# Minibinder edits against a bacterial sorting domain protein

The target was a bacterial secretion system C-terminal sorting domain-containing protein.

Target sequence: MPDQFSLHPVWPNPFNASATVTVDLPEASDLSVTVFGLDGREVAVLTQGYRPAGSHNLHFNGEGLATGVYFVQATTGDNQTIVRKVTLLK

Starting binder sequence: NKLIELLKKILKELEELDIDEEFENYKYLDDDDDEFDFSYEQLANAIKQAKKNYEKYKKVSKKEKRKFILQRIAFFIFIIKLILKQIEKKEKQ

Predicted starting complex, target first:
């Protein structure tokens, strides 16, 4: 059971087709995990809504996206936010 | 140079929105090199999106909608700062 809010390194990184995004929630909370490109465009919403405590594995599908850098932003209901960088190499 | 001054001006305006109350614990976890390729088109689009969200924020009074818009503005501040850091690094080379 996780004891703090955390966003694990995106794996694999770089990734070719898809990657795993893992968020630890120490207690039940709303969770928003969104992926942005460098142009500020939201390219994916991996989850939005209430989630129980625990580790959550989310799937980021990079098909249809250009090779480049992306940012995974995870935000909890009490406005704690963590961002990680990931690189798509096709 | 003029691009650096423009980006600093935009950052100053966005940061005056008092977003700290919504994003006091905003963390960037970067295990990699901060340098990355970007285009002027990507930057222009990011600025356009930041301005759009800023105008939305001024018009919206509902607390939950304002919170969502502030989350996006926080990301735009983050990305503009990251790009500005890279531009300034190159100017010193």

All structures and binding outcomes were predicted by computer, and none was measured.

## The binder's strand and nearby segments

The F23L variant was predicted to bind the target more avidly than the starting design. Neither phenylalanine nor leucine at this position in the binder's second helix kept a steady target contact, so any effect was probably indirect. Elsewhere, binder Asn25 gained a hydrogen bond to target Gln80, and binder Arg72 traded its salt bridge with target Glu42 for a hydrogen bond to the Gly40 backbone. F23L was carried forward.

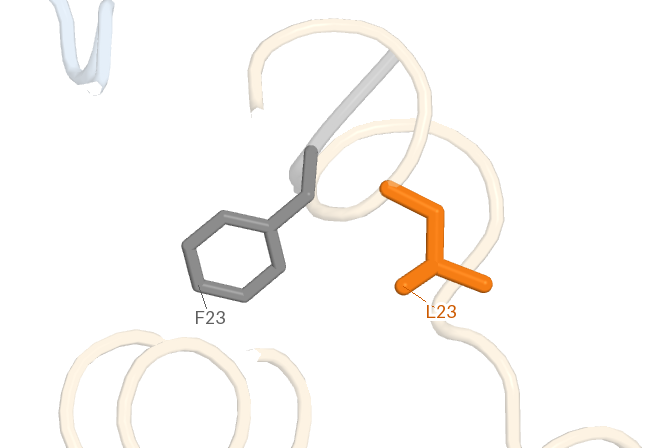
F23L, with the old binder laid onto the new pose and no target residue near enough to draw; close-ups show old side chains in gray, new ones in orange and target residues in blue. Each close-up shows one of several predicted models, with close polar atoms joined by dashes; the description keeps to bonds found in a majority of the models.

The L29I+F36I change seemed to help predicted binding. On the binder's strand, Ile29 kept the leucine's packing against target Ile82 and Arg84 and its backbone hydrogen bonding with Val83. In the following loop, Ile36 still touched target Leu38 but reached Phe71 and Lys85 in place of Val69. Isoleucine favors strands, and its compact shape may also have suited the patch beside target Phe71, but neither edit was tested alone. Both were kept.

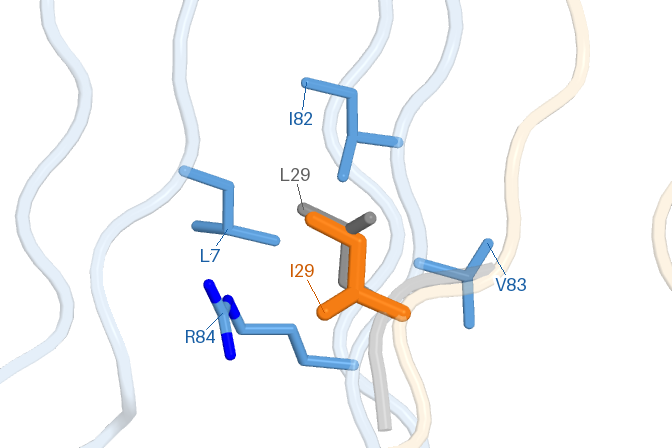
L29I beside target Leu7, Ile82, Val83 and Arg84.

Swapping in I36W+L82F was expected to leave a much weaker binder than the best design so far. Binder Trp36 lost the isoleucine's contacts with target Leu38, Phe71 and Lys85 and rested on Val69 instead. In the binder's fourth helix, Phe82 stayed on target Phe71 and added Lys85. Two enlarged side chains may have been more than this patch could accommodate, and the edits were dropped.

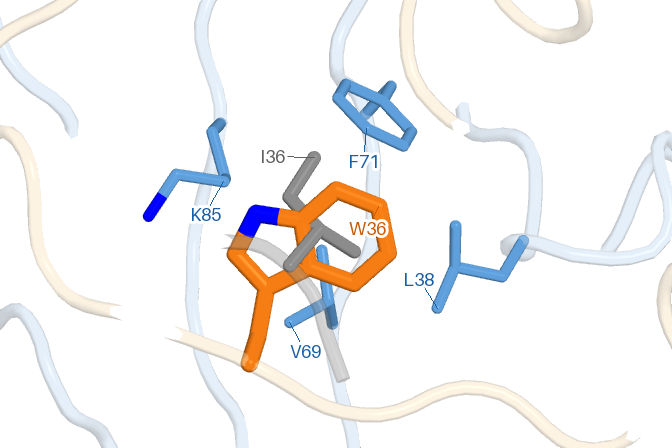
I36W with target Leu38, Val69, Phe71 and Lys85.

Given D31N, the variant was expected to fall short of the best design so far in binding the target. Asp31, in the loop after the binder's strand, had formed a salt bridge with target Arg84, whereas the asparagine only grazed that residue. Because the two side chains are similar in size, the missing negative charge was the likely cause. Asp31 was retained.

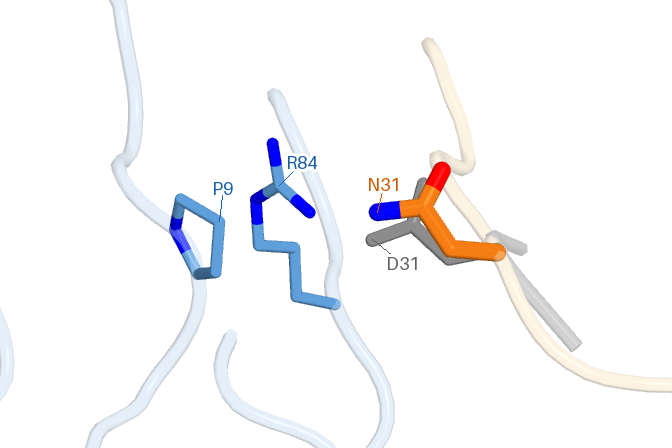
D31N near target Pro9 and Arg84.

## The face of the target's sheet

The Y26M+K67Q variant was predicted to bind far less avidly than the best design so far. On the binder's strand, Met26 still lay against target Thr81 and Val83 but lost the tyrosine's packing and hydrogen bond with Gln73. In the fourth helix, Gln67 gave up the lysine's hydrogen bond to the backbone of target Gly77 and only brushed Asn79. Either loss could have contributed, and neither edit was kept.

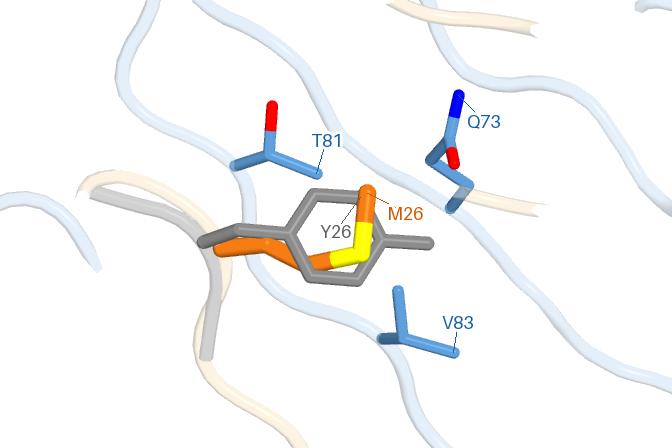
Y26M over target Gln73, Thr81 and Val83.

The E22D+L82M change seemed to hurt predicted binding severely. The shorter Asp22, in the binder's second helix, no longer reached target Asn79, and binder Met82 made no steady contact where leucine had rested on target Phe71. The binder also shifted on the target, separating its Tyr26 from Gln73 and its Ile36 from Leu38. A flexible methionine may have held the edge of the hydrophobic patch poorly, though its effect was not isolated. The pair was discarded.

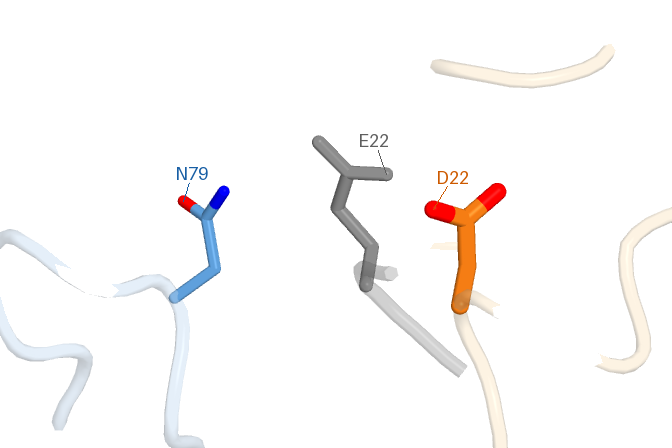
E22D and target Asn79.

Swapping in F78L was predicted to leave a weaker binder. Phe78, in the binder's fourth helix, had covered target Phe71 and Val83, while leucine made only glancing contact with Val83. As this was the only edit, the result suggested that a smaller hydrophobic side chain could not span the space the ring had filled. Phe78 stayed.

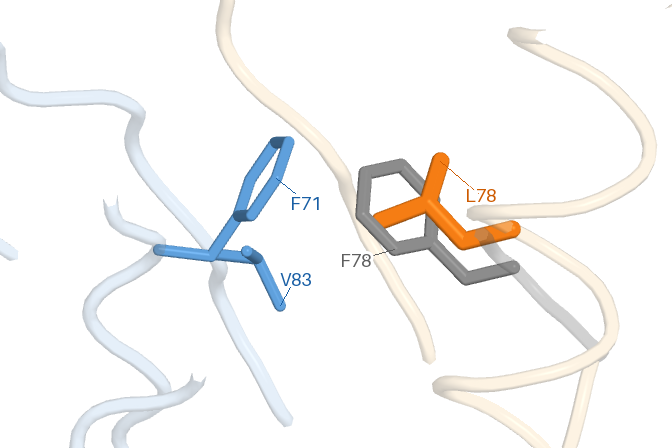
F78L facing target Phe71 and Val83.

Given E22Q+D37M, the variant was expected to roughly equal the best design so far in binding. Binder Gln22 still leaned on target Asn79 but lacked the glutamate's hydrogen bond. At binder loop position 37, methionine skimmed target Leu38 just as aspartate had. Neither acidic group appeared essential, but the edits offered no advantage and were not adopted.

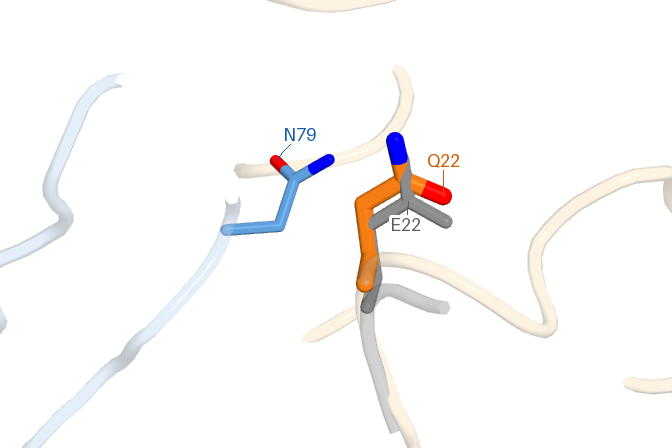
E22Q next to target Asn79.

The Y26F+F75Y variant was predicted to bind about as well as the best design so far. Binder Phe26 remained on target Thr81 and Val83 but lost contact with Gln73, including the hydrogen bond. In the fourth helix, Tyr75 stayed on target Phe36, left Phe71 and formed a hydrogen bond to the Gly37 backbone. Either the hydroxyl at position 26 mattered little or the new bond offset its loss. The edits were not carried forward.

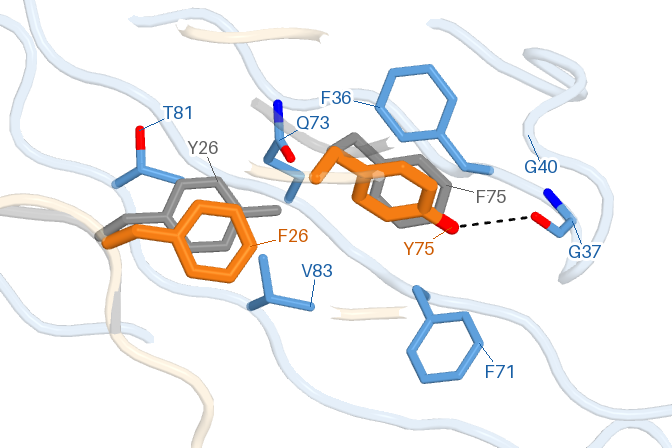
Y26F+F75Y among target Phe36, Gly37, Gly40, Phe71, Gln73, Thr81 and Val83.

The D34G+F78Y change seemed to hurt greatly in the prediction. Binder loop position 34 was only in marginal contact with target Lys85 before and after, although glycine may have loosened the loop. Binder Tyr78 kept target Phe71 but lost Val83, while binder Tyr28 and Ile36 both came away from Phe71. The added hydroxyl may have fitted poorly in this nonpolar cluster, but the two effects could not be separated. Both edits were dropped.

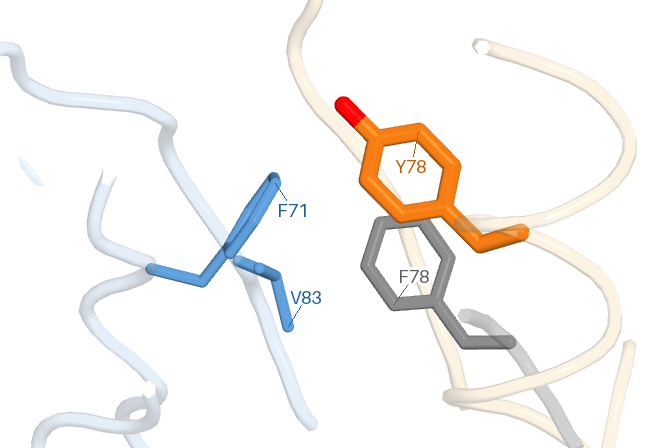
F78Y with target Phe71 and Val83.

## The target's Asp39 loop and adjoining strands

Swapping in A46L+Q49N was expected to leave a stronger binder than the best design so far. Both positions lay in the binder's third helix. Leu46 packed against target Asp39 as alanine had, though without the backbone hydrogen bond. Gln49 had only brushed target Asp39, Gly40 and Arg41, whereas the shorter Asn49 formed a hydrogen bond to the Asp39 backbone. Binder Phe75 also settled onto target Gly40. Together the edits may have fitted this loop more closely, and both were carried forward.

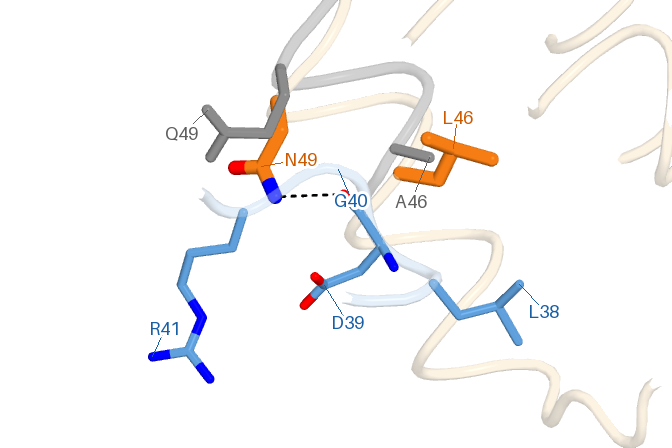
A46L+Q49N along target Leu38, Asp39, Gly40 and Arg41.

Given Y26Q+F78Q, the variant was expected to fall short of the new best design in binding. Binder Gln26 kept target Thr81 and Val83 but lost Gln73, and binder Gln78 had no steady contact in place of the ring's hold on Phe71 and Val83. Flexible polar side chains were probably poor substitutes for aromatic rings over this largely nonpolar surface. Neither was retained.

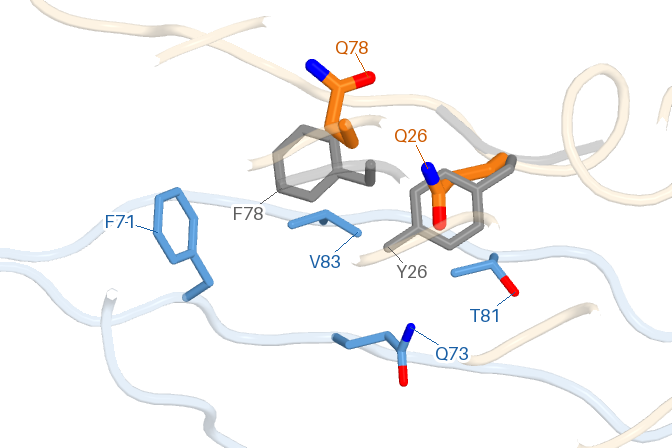
Y26Q+F78Q opposite target Phe71, Gln73, Thr81 and Val83.

The Y26M+Q71R variant was predicted to bind less avidly than the best design so far. Binder Met26 again touched target Thr81 and Val83 without reaching Gln73. In the fourth helix, binder Gln71 had packed against target Thr75 and bonded through its backbone to Gln73; arginine exchanged these contacts for packing and a hydrogen bond with Asn79. The new bond apparently did not repay the losses around Gln73, and the edits were set aside.

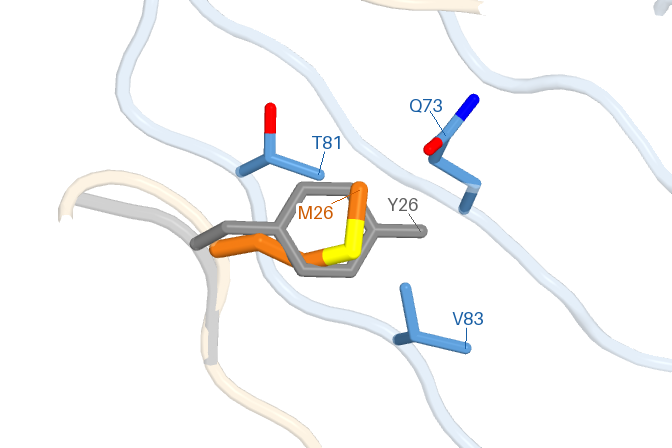
Y26M beside target Gln73, Thr81 and Val83.

The F38Y change seemed to do essentially nothing to predicted binding. Phe38, in a binder loop, had rested on target Leu38, and tyrosine touched it only lightly. This peripheral contact appeared to tolerate some loosening. Phe38 was kept.

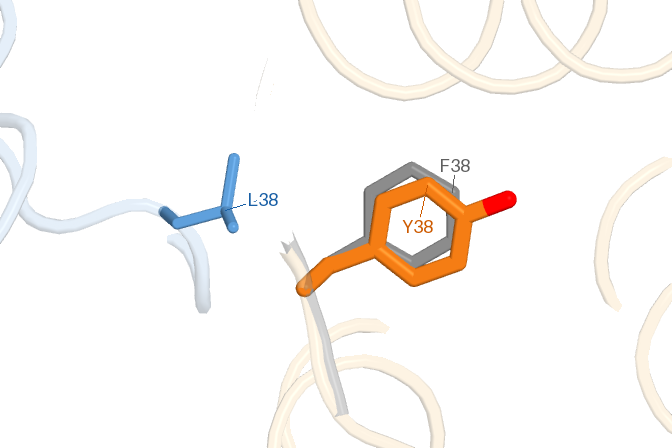
Binder F38Y near target Leu38.

## The binder's helices and the edges of the site

Swapping in N25K+Q71R was predicted to leave a weaker binder. Just before the binder's strand, Lys25 preserved the asparagine's contacts with target Gln80 and Thr81, and added packing on Asn79 and a hydrogen bond to the Asp78 backbone. Binder Arg71 stayed on target Thr75 and bonded to Asn79, but the backbone bond to Gln73 was again absent. Binder Ile36 lost target Phe71, and binder Ile79 lost Leu38. The extra polar contacts at the rim may have come at the expense of central packing, and the pair was dropped.

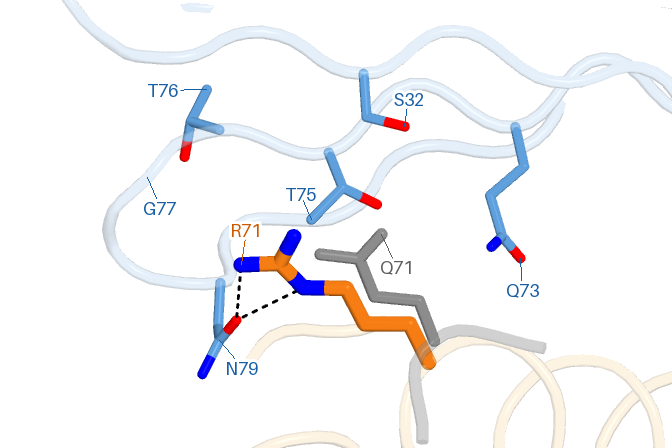
Q71R among target Ser32, Gln73, Thr75, Thr76, Gly77 and Asn79.

Given F78L, now on the background containing Leu46 and Asn49, the variant was expected to bind less well than the best design so far. Binder Leu78 packed against target Val83 this time but still missed Phe71, and binder Ile36 lost Phe71 as well. The repeated result supported the inference that position 78 needed a ring to bridge both target residues. Phe78 was again retained.

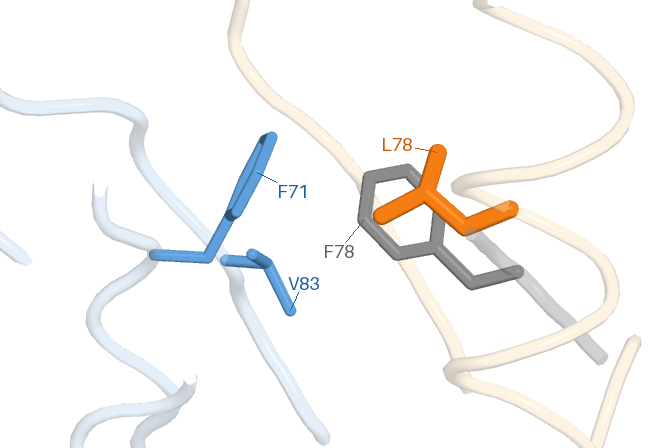
F78L against target Phe71 and Val83.

The L46E+R72K variant was predicted to bind far less avidly than the best design so far. Binder Glu46 stayed on target Asp39 and gained a salt bridge with Arg41. In the fourth helix, Arg72 had been lying on target Phe36 and pairing with Glu42; lysine replaced both contacts with a hydrogen bond to the Gly40 backbone. Placing an acid beside Asp39 may have been costly, as may removing arginine's broad, charged tip. Neither edit was kept.

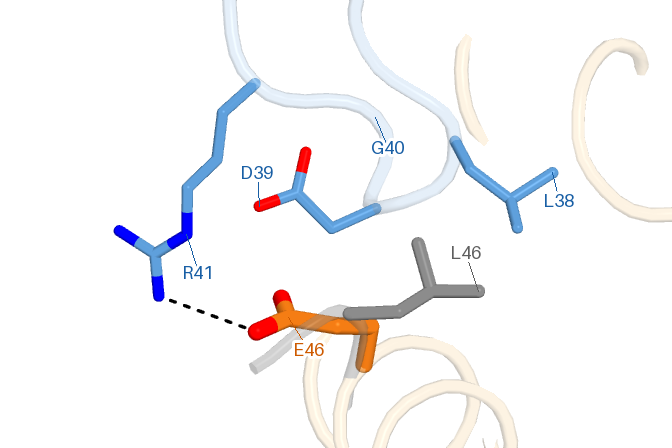
L46E beside target Leu38, Asp39, Gly40 and Arg41.

## The assembled interface

The best design overall carried F23L+L29I+F36I+A46L+Q49N. It was predicted to bind far better than the starting design, and its interface was modelled with confidence.

Final binder sequence: NKLIELLKKILKELEELDIDEELENYKYIDDDDDEIDFSYEQLANLIKNAKKNYEKYKKVSKKEKRKFILQRIAFFIFIIKLILKQIEKKEKQ

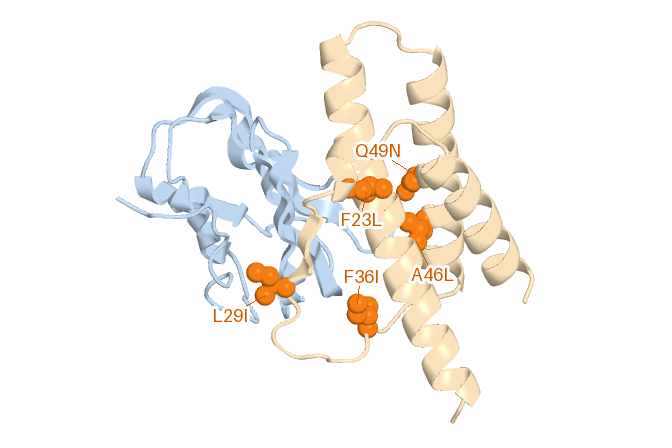
The whole final complex, with the target in pale blue, the binder in pale orange and side chains that differ from the start as orange spheres.

The predictions favored a binder that extended the target's sheet, with binder Asn25, Lys27 and Ile29 pairing backbone to backbone with target Thr81 and Val83. They also favored close hydrophobic cover of target Phe36, Leu38, Phe71 and Val83, supplied by binder Tyr28, Ile36, Phe75, Phe78, Ile79 and Leu82. The clearest side-chain preferences, each supported by a lone edit, were phenylalanine at binder position 78 and a negative charge at position 31 opposite target Arg84.

The remaining preferences rested on combined edits and were less certain. The better-predicted designs had an aromatic ring at binder position 26 and branched aliphatic side chains at 36 and 82. Leu46 and the short amide of Asn49 suited the target's Asp39 loop, while Gln71 lay by target Gln73 and Thr75, and Arg72 spanned target Phe36 and Glu42.

The predictions argued against shrinking binder Phe78 or making it polar, adding bulk at 36 and 82 together, or neutralizing Asp31. Designs with a non-aromatic residue at 26, arginine at 71, or glutamate at 46 paired with lysine at 72 also fared worse. New polar contacts at the rim did not reliably improve predicted binding, so preserving the packing around target Phe71 and Val83 appeared the safer priority.